# Designing a nanobody against an IclR family regulator

The target was an IclR family transcriptional regulator from *Loigolactobacillus bifermentans*.

Target sequence: MLTMPNTLVKGLQILDWLQQRPSATLTEISTALHYNKTTTYRLLDTLIGLNKVQKNQRQYAVVRLDLPQLNWLAVTVTQQLVQQFHVTAYVGVRQQANVVITQVIPTASDPMAYRKLGKTVPFYESALGKAIVANLPAPDQALCLQQLHPTARTKFTLNDRQALIQNLALINAQGYALDDEESTLGLRCLAVPLQLPAQVQAALAISGNFNQLPRRQFKQLAQALQACRDTLAVQWG

Starting nanobody, numbered sequentially along the chain: QVQLVETGGGLVQPGGSLRLSCTASGFTFDDGFMTWYRQAPGKQRELVAVINAKDNKPNYTDSVRGRFTISRDNTKNMVYLQMNSLKPEDTAVYYCNVFLNGSWGQGTQVTVSS

Modelled complex:
């Protein structure tokens, strides 16, 4: 027997209604959906905590990521990463507990990397996904962690809940994520979350083999990624 | 090797102005970005302003937009930060840098105090 939770339906209807407009006040939402203001306020507060809605003064809006603008701006920094460090660069965007690769700038030695464009991977299998999830609010992290799958891509994949929680804490503390053969043997990736006006929904990464990403250069490469992140945040605003 | 020298800092009252200068050597500024960062005591270094080498288009963080102006002089290989309407919150060591360069200069101290 399927039961439909009334609170969930109301929350989804608020999201659907808000998606049709740039923003709205509590009163406008309450009136349009015929929910009392107390219920509407509590549902909006929950949606803000889940990073589905943002509030600016008295206006509520759906959290949106403008993918064309992101990809257009990101090329200004991803090309320079590839040129300077001879690594492949990526932009990825969160899709629930997964990440979708939305930009690839291949290094000359790996021109086929562009075939990764449009691929979706679980967050725990990639530096991109781990960077995003490590920097989400705690309720959002918990939702992503609930979607772990027991199988692993390699013997190094962090698909164990406790190991992944420890790794996400490290990523948050050090400011970058590492995929050390966790998705593909012989491949390393470094990623940083992108800081956009409302919430982290995207990440920037580089990849390469052990010669392209030696451990002694991780701090330098992470600082380069962080400089790109900071530059994009300034350009976005 | 890129070498960066920041000058022009000092003590100023709230509402005052300062102009910082950055001499960069060991590179040719014709692509990428030049940046200004600042670091307040006990805080992480943060980006303040950026200027694109190709078109001289500047951008700023919200905290300084409208008050600070980044500019450059390619003939002298210099970058400037004009800081107006200074606030106590602007107190920090200011650093310039070339995009993706991993080394920093000594910086220049800006103190905004009554």
């Amino acid at each position: 027997m399927l039961t439909m939770p009334n609170t969930l339906v109301k929350g989804l209807q608020i999201l659907d209604w808000l998606q049709q407009r740039p923003s709205a006040t509590l009163t406008e939402i309450s009136t349009a959906l015929h929910y009392n203001k107390t219920t509407t306020y509590r549902l909006l507060d929950t949606l803000i905590g889940l990073n589905k809605v943002q509030k600016n003064q008295r206006q509520y809006a759906v959290v949106r990521l403008d993918l064309p603008q992101l990809n257009w701006l990101a090329v200004t920094v991803t090309q320079q990463l590839v040129q300077q460090f001879h690594v492949t660069a990526y932009v990825g965007v969160r899709q629930q507990a997964n990440v979708v690769i939305t930009q690839v700038i291949p290094t000359a030695s790996d021109p086929m990397a562009y075939r990764k464009l449009g691929k979706t991977v679980p967050f725990y299998e990639s530096a991109l996904g781990k960077a995003i999830v490590a920097n989400l609010p705690a309720p959002d992290q918990a939702l992503c962690l609930q979607q772990l799958h027991p199988t692993a891509r390699t013997k190094f994949t962090l698909n164990d809940r406790q190991a992944l929680i420890q790794n996400l804490a490290l990523i948050n503390a050090q400011g970058y994520a590492l995929d050390d053969e966790e998705s593909t043997l012989g491949l390393r990736c470094l990623a940083v979350p992108l800081q956009l006006p409302a919430q982290v929904q995207a990440a920037l990464a580089i990849s390469g083999n052990f010669n392209q990403l030696p451990r002694r250069q991780f701090k330098q490469l992470a600082q380069a990624l962080q400089a790109c992140r900071d530059t994009l945040a300034v350009q976005w605003g | 090797q890129v070498q960066l020298v920041e000058t022009g800092g000092g003590l100023v009252q709230p509402g005052g102005s300062l102009r910082l200068s950055c001499t960069a050597s060991g590179f040719t500024f014709d692509d990428g970005f030049m940046t200004w960062y600042r670091q307040a005591p006990g805080k992480q270094r943060e980006l303040v302003a950026v200027i694109n080498a190709k078109d001289n288009k500047p951008n700023y963080t919200d905290s300084v937009r409208g008050r600070f102006t980044i500019s450059r002089d390619n003939t002298k290989n210099m970058v400037y930060l004009q800081m107006n309407s200074l606030k106590p919150e602007d107190t920090a060591v200011y650093y310039c840098n070339v995009f993706l360069n991993g080394s920093w200069g000594q910086g220049t101290q800006v103190t905004v105090s009554s």

Every structure and outcome here comes from computational prediction, and no affinity was measured.

## CDR2 and CDR1

The first round changed the nanobody's D to T at position 55 and N to S at position 59, both in CDR2. The predicted binding outcome, compared with the starting design, was a gain. The start had no reliable docked position, whereas this variant settled with S59 against the target's helical residues V234 and Q235. T55 made no lasting contact. Small serine may have fitted this surface more easily than asparagine, but the pair came together, so neither can take the credit. This became the working design.

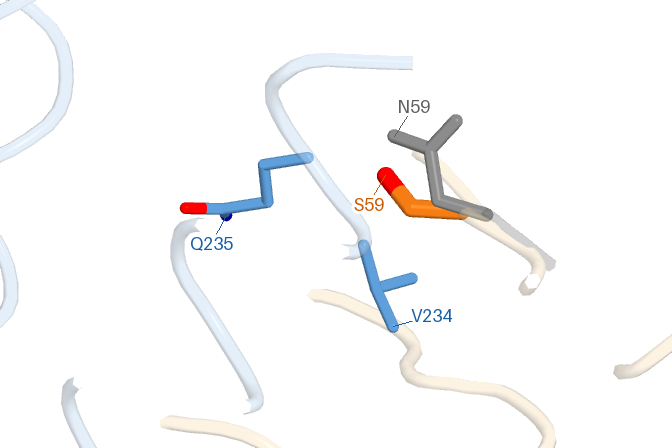
N to S at binder position 59 near target V234 and Q235, with the old side chain gray, the new one orange and target residues blue. Throughout, dashed lines are the polar contacts of just the one model drawn; the text counts only contacts that most of the models share.

Next came F to V at position 33, in CDR1, and S to I at position 59. The variant's modelled grip on the target was far looser than before. The binder's F33 had rested on target T76 and Q235, and S59 on V234 and Q235, but now no convincing complex formed. Valine may have been too short to span the gap, or isoleucine too bulky for serine's place. The working design stood.

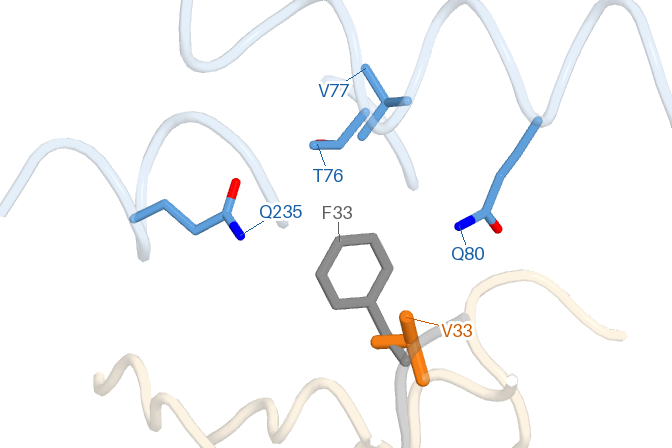
F to V at binder position 33, laid onto the earlier design's pose, with target T76, V77, Q80 and Q235.

## CDR3 and the surface around L81 and F85

Round three substituted F to S at position 99 and L to E at position 100. In terms of predicted binding, this was a large step backward, and it was discarded. The binder's F99 had covered target V77, Q80, A227, C228 and T231. Its neighbor L100 had lain against Q80, Q84 and A224, with a backbone hydrogen bond to Q84. The variant had no dependable pose, plausibly because a small polar group and a charged one were poor replacements for nonpolar side chains on this partly greasy surface.

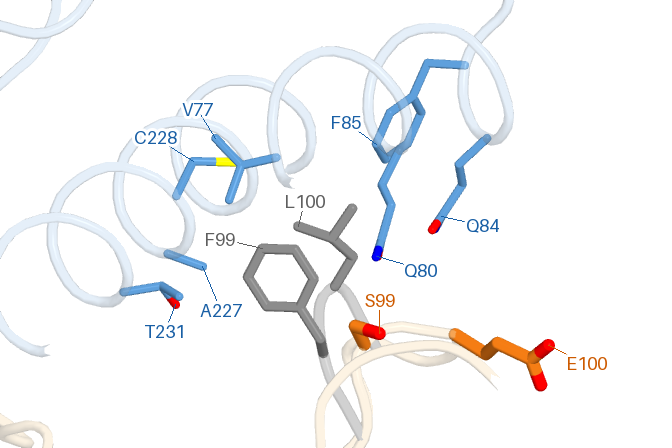
F to S at binder position 99 and L to E at 100, laid onto the earlier design's pose, with target residues including V77, Q80, Q84 and C228.

The lone substitution of L to N at position 100 was worth a look, because it severely impaired modelled binding. The model could no longer place the binder with confidence. Asparagine is close to leucine in size and could in principle make the same backbone bond to target Q84, so the loss suggests that leucine's nonpolar side chain mattered in its own right. L100 stayed.

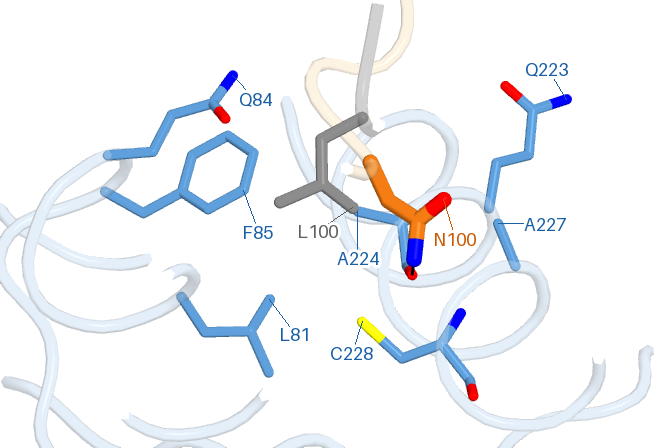
L to N at binder position 100, with target residues including L81, Q84, F85 and A224.

Further along CDR3, round five changed G to L at position 102. Computationally, this binder bound favorably compared with the working design. Glycine, which has no side chain, had made no consistent contact, while leucine reached the target's F85 and Q220. The gain probably came from extending the nonpolar contact onto an aromatic ring and the carbon stem of a glutamine. L102 joined the working design.

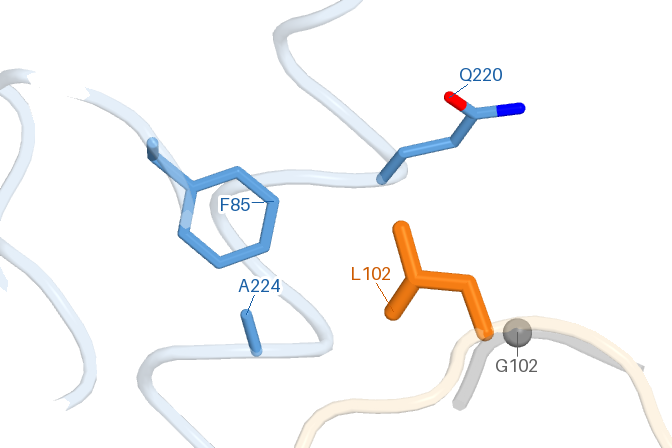
G to L at binder position 102, with target F85, Q220 and A224.

With F to Y at position 99 and L to R at position 100, the prediction was much looser binding. The binder's F99 had occupied the patch around target V77 and C228, and L100 had touched Q80, L81 and A224. Afterward there was no trustworthy pose. Tyrosine adds a hydroxyl and arginine a long, charged chain, and either could be costly to bury there. Neither was kept.

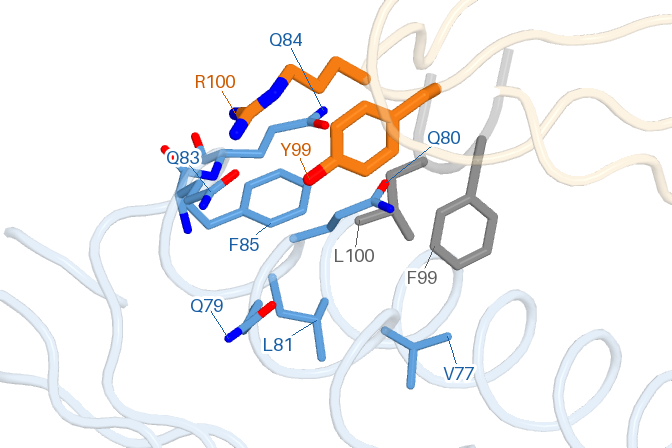
F to Y at binder position 99 and L to R at 100, laid onto the earlier design's pose, with target residues including V77, Q80, L81 and Q84.

## CDR1 and CDR3 around Q80

Round seven paired G to N at position 32 with L to Y at position 102. Against the working design, the computed outcome was a heavy loss. The binder's G32 had only grazed target Q80, while L102 had leaned on F85 and Q220, and the variant found no settled position. Tyrosine may have been too large for leucine's spot, or CDR1 may have depended on glycine's flexibility. Both were dropped.

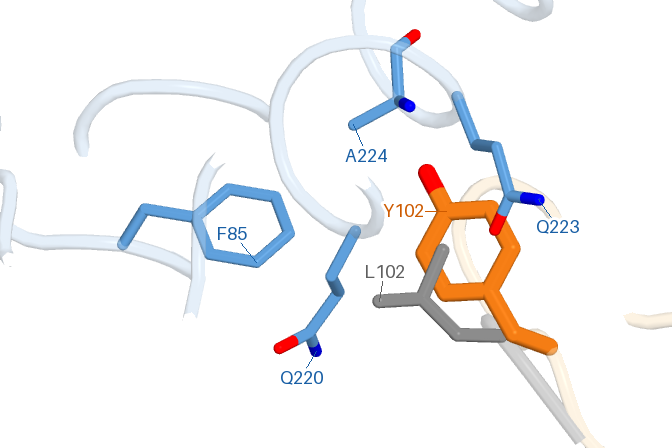
L to Y at binder position 102, with target F85, Q220, Q223 and A224.

The following round tried D to L at position 31 and L to V at position 102. The predicted grip was looser than before, so the working design was unchanged. Leucine at binder position 31 merely brushed target Q80, as aspartate had. V102 kept the contact with Q220 but lost F85. The shorter reach of valine is a reasonable explanation, although the CDR1 substitution may also have contributed.

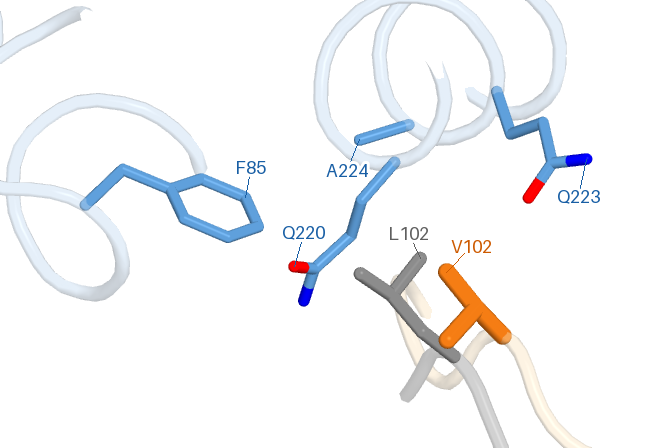
L to V at binder position 102, with target F85, Q220, Q223 and A224.

## The helical face around T231

Round nine changed F to L at position 33 and F to I at position 99. For modelled binding, this was a large improvement over the working design. The binder's L33 met the same target residues as the ring it replaced: T76, T231 and Q235. I99 kept A227 and C228 but gave up V77, Q80 and T231.

The additions came elsewhere. The binder's framework residue L47 now met target T231, V50 in CDR2 met V234, and N52 formed a hydrogen bond with T76. In this design, binder D31 also hydrogen-bonded to Q80. Trimming the rings may have let the nanobody seat itself better against the helices, even with a smaller footprint at position 99. Both substitutions were carried forward, their separate effects unknown.

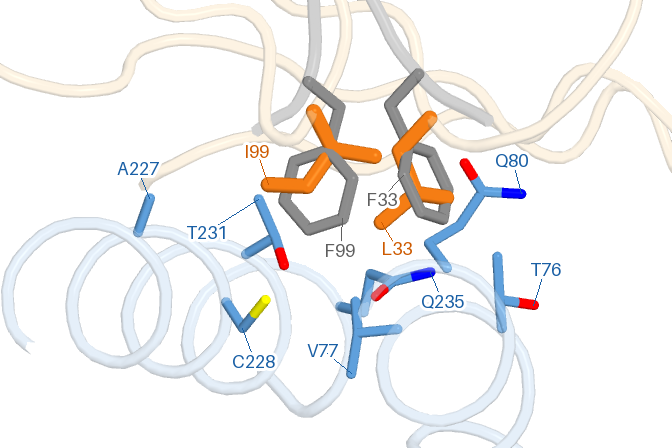
F to L at binder position 33 and F to I at 99, with target residues including T76, A227, C228, T231 and Q235.

Then came L back to F at position 33, together with L to I at position 100. This pair proved instructive because it sharply weakened predicted binding. The binder's F33 added target V77 to its contacts. I100 retained L81, Q84 and F85 but lost Q80, A224 and the backbone bond to Q84.

New contacts did appear, including a hydrogen bond from binder S59 to target Q235. However, the binder's D31 and N52 lost their hydrogen bonds, and L47 left target T231. The restored ring or isoleucine's branch near the backbone may have shifted the whole fit. The pair was set aside.

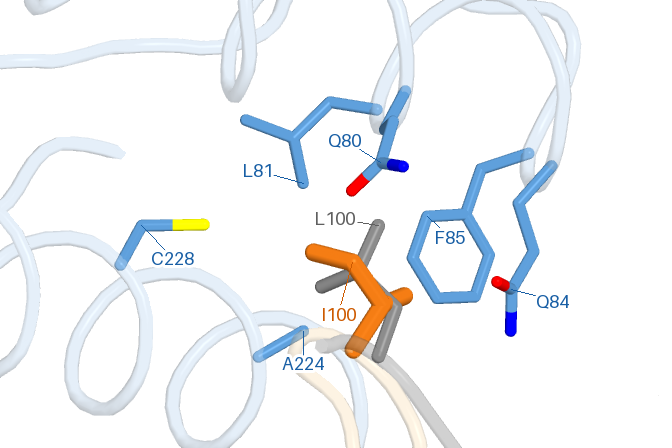
L to I at binder position 100, with target residues including Q80, L81, Q84, F85 and A224.

Round eleven substituted G to S at position 32 and T to W at position 35. In the model, this binder compared very unfavorably with the working design and was not kept. The binder's G32 had skimmed target T76 and Q80, whereas serine skimmed only Q80. T35 had hardly reached target T231, while tryptophan hydrogen-bonded to it and pressed on A227. Meanwhile, binder L33 and L47 both lost T231, and D31 lost its bond to Q80. The large ring may have propped the surfaces apart, though serine's share cannot be separated out.

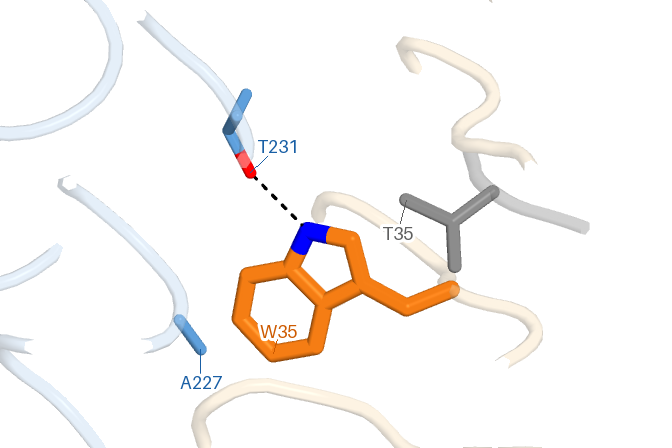
T to W at binder position 35, with target A227 and T231.

Introducing T to H at position 35 and I to M at position 99 gave looser computed binding. Histidine turned a faint contact with target T231 into a hydrogen bond, and methionine added Q80 and T231 to isoleucine's A227 and C228. Yet binder L33 came off T231, and the bonds from D31 to target Q80 and from N52 to target T76 disappeared. As in the previous round, larger side chains seemed to win local contacts at their neighbors' expense. The working design kept T35 and I99.

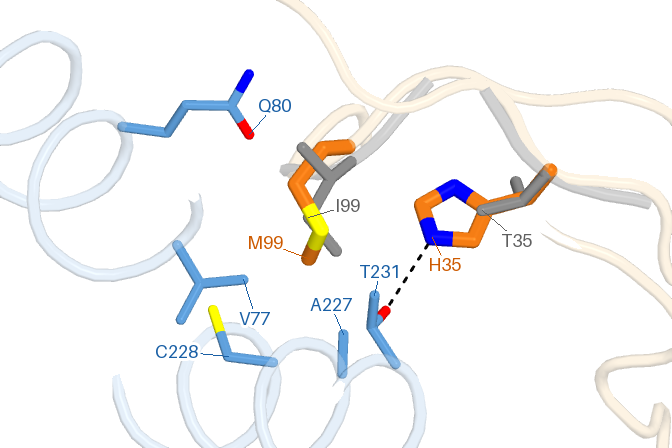
T to H at binder position 35 and I to M at 99, with target V77, Q80, A227, C228 and T231.

## The edges of the interface

Round thirteen combined D to G at position 31 with L to I at position 102. Relative to the working design, the predicted result was a loss. The binder's D31 had hydrogen-bonded to target Q80, which glycine only brushed. L102, which in this design rested on target Q220 alone, gave way to an isoleucine that scarcely reached it. Either thinned contact could account for the decline, and neither substitution was adopted.

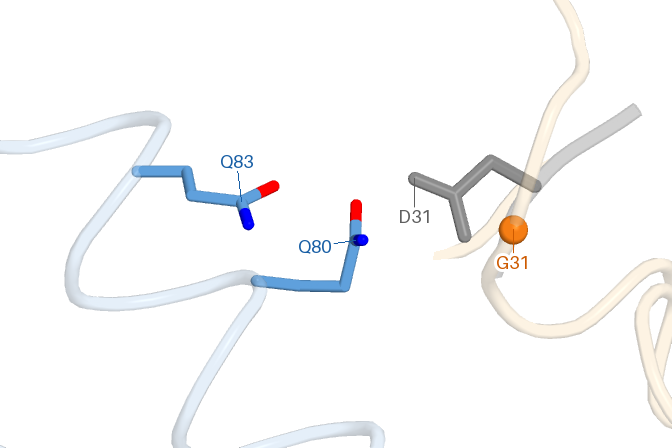
D to G at binder position 31, with target Q80 and Q83.

Round fourteen changed only S to L at position 59. The variant's modelled hold on the target was far weaker than before. Serine had sat against target V234 and Q235, and with leucine no credible pose remained. Designs with asparagine or isoleucine here had also lacked one, which suggests limited room at this position, even for a nonpolar side chain beside a valine. S59 stayed.

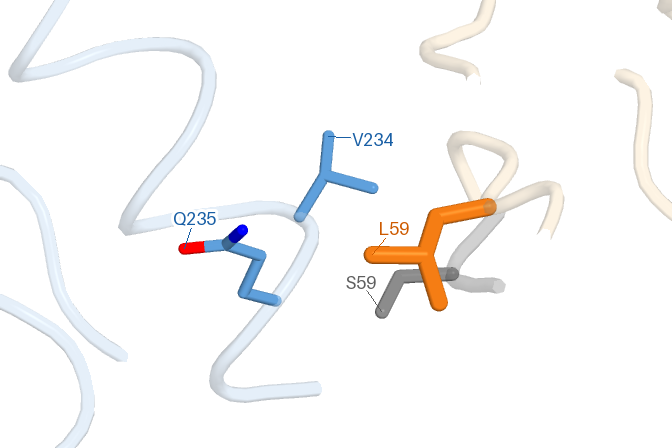
S to L at binder position 59, with target V234 and Q235.

## What the target wants from a binder

The best design overall came from round nine. It carried L33, T55, S59, I99 and L102, had a confidently modelled interface, and was predicted to bind far better than the start.

Final sequence: QVQLVETGGGLVQPGGSLRLSCTASGFTFDDGLMTWYRQAPGKQRELVAVINAKTNKPSYTDSVRGRFTISRDNTKNMVYLQMNSLKPEDTAVYYCNVILNLSWGQGTQVTVSS

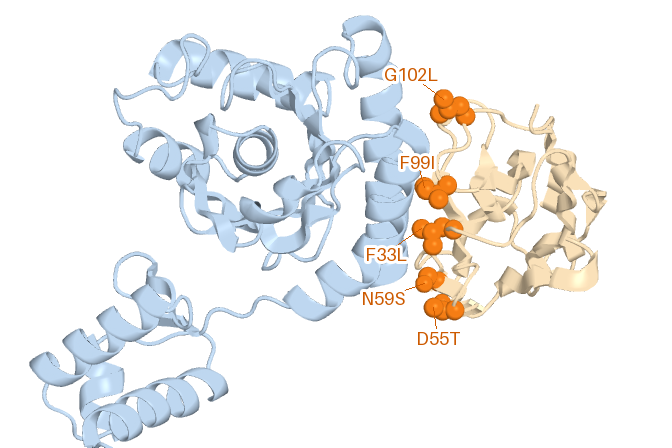
The whole final complex, with the target pale blue, the binder pale orange and side chains that differ from the start as orange spheres.

The predictions favored medium-sized aliphatic side chains on this helical surface. In CDR3, binder L100 lay against target Q80, L81, Q84, F85 and A224, with a backbone bond to Q84, and every variant replacing it fared much worse. Binder I99 covered target A227 and C228, and L102 reached Q220. Binder L33, L47 and V50 gathered around target T231, with L33 extending to T76 and Q235, L47 to D230 and V234, and V50 to V234.

Around that core, the models favored hydrogen-bonding side chains at binder D31 and N52, facing target Q80 and T76, and a small serine at position 59.

The clearest things to avoid, each shown by a single substitution, were polar asparagine at binder position 100 and bulky leucine at 59. Paired substitutions also argued against charge at 100, polar groups at 99, larger residues at 32 and 35, and valine, isoleucine or tyrosine at 102. Extra contacts at one position did not improve predicted binding when neighboring residues lost theirs.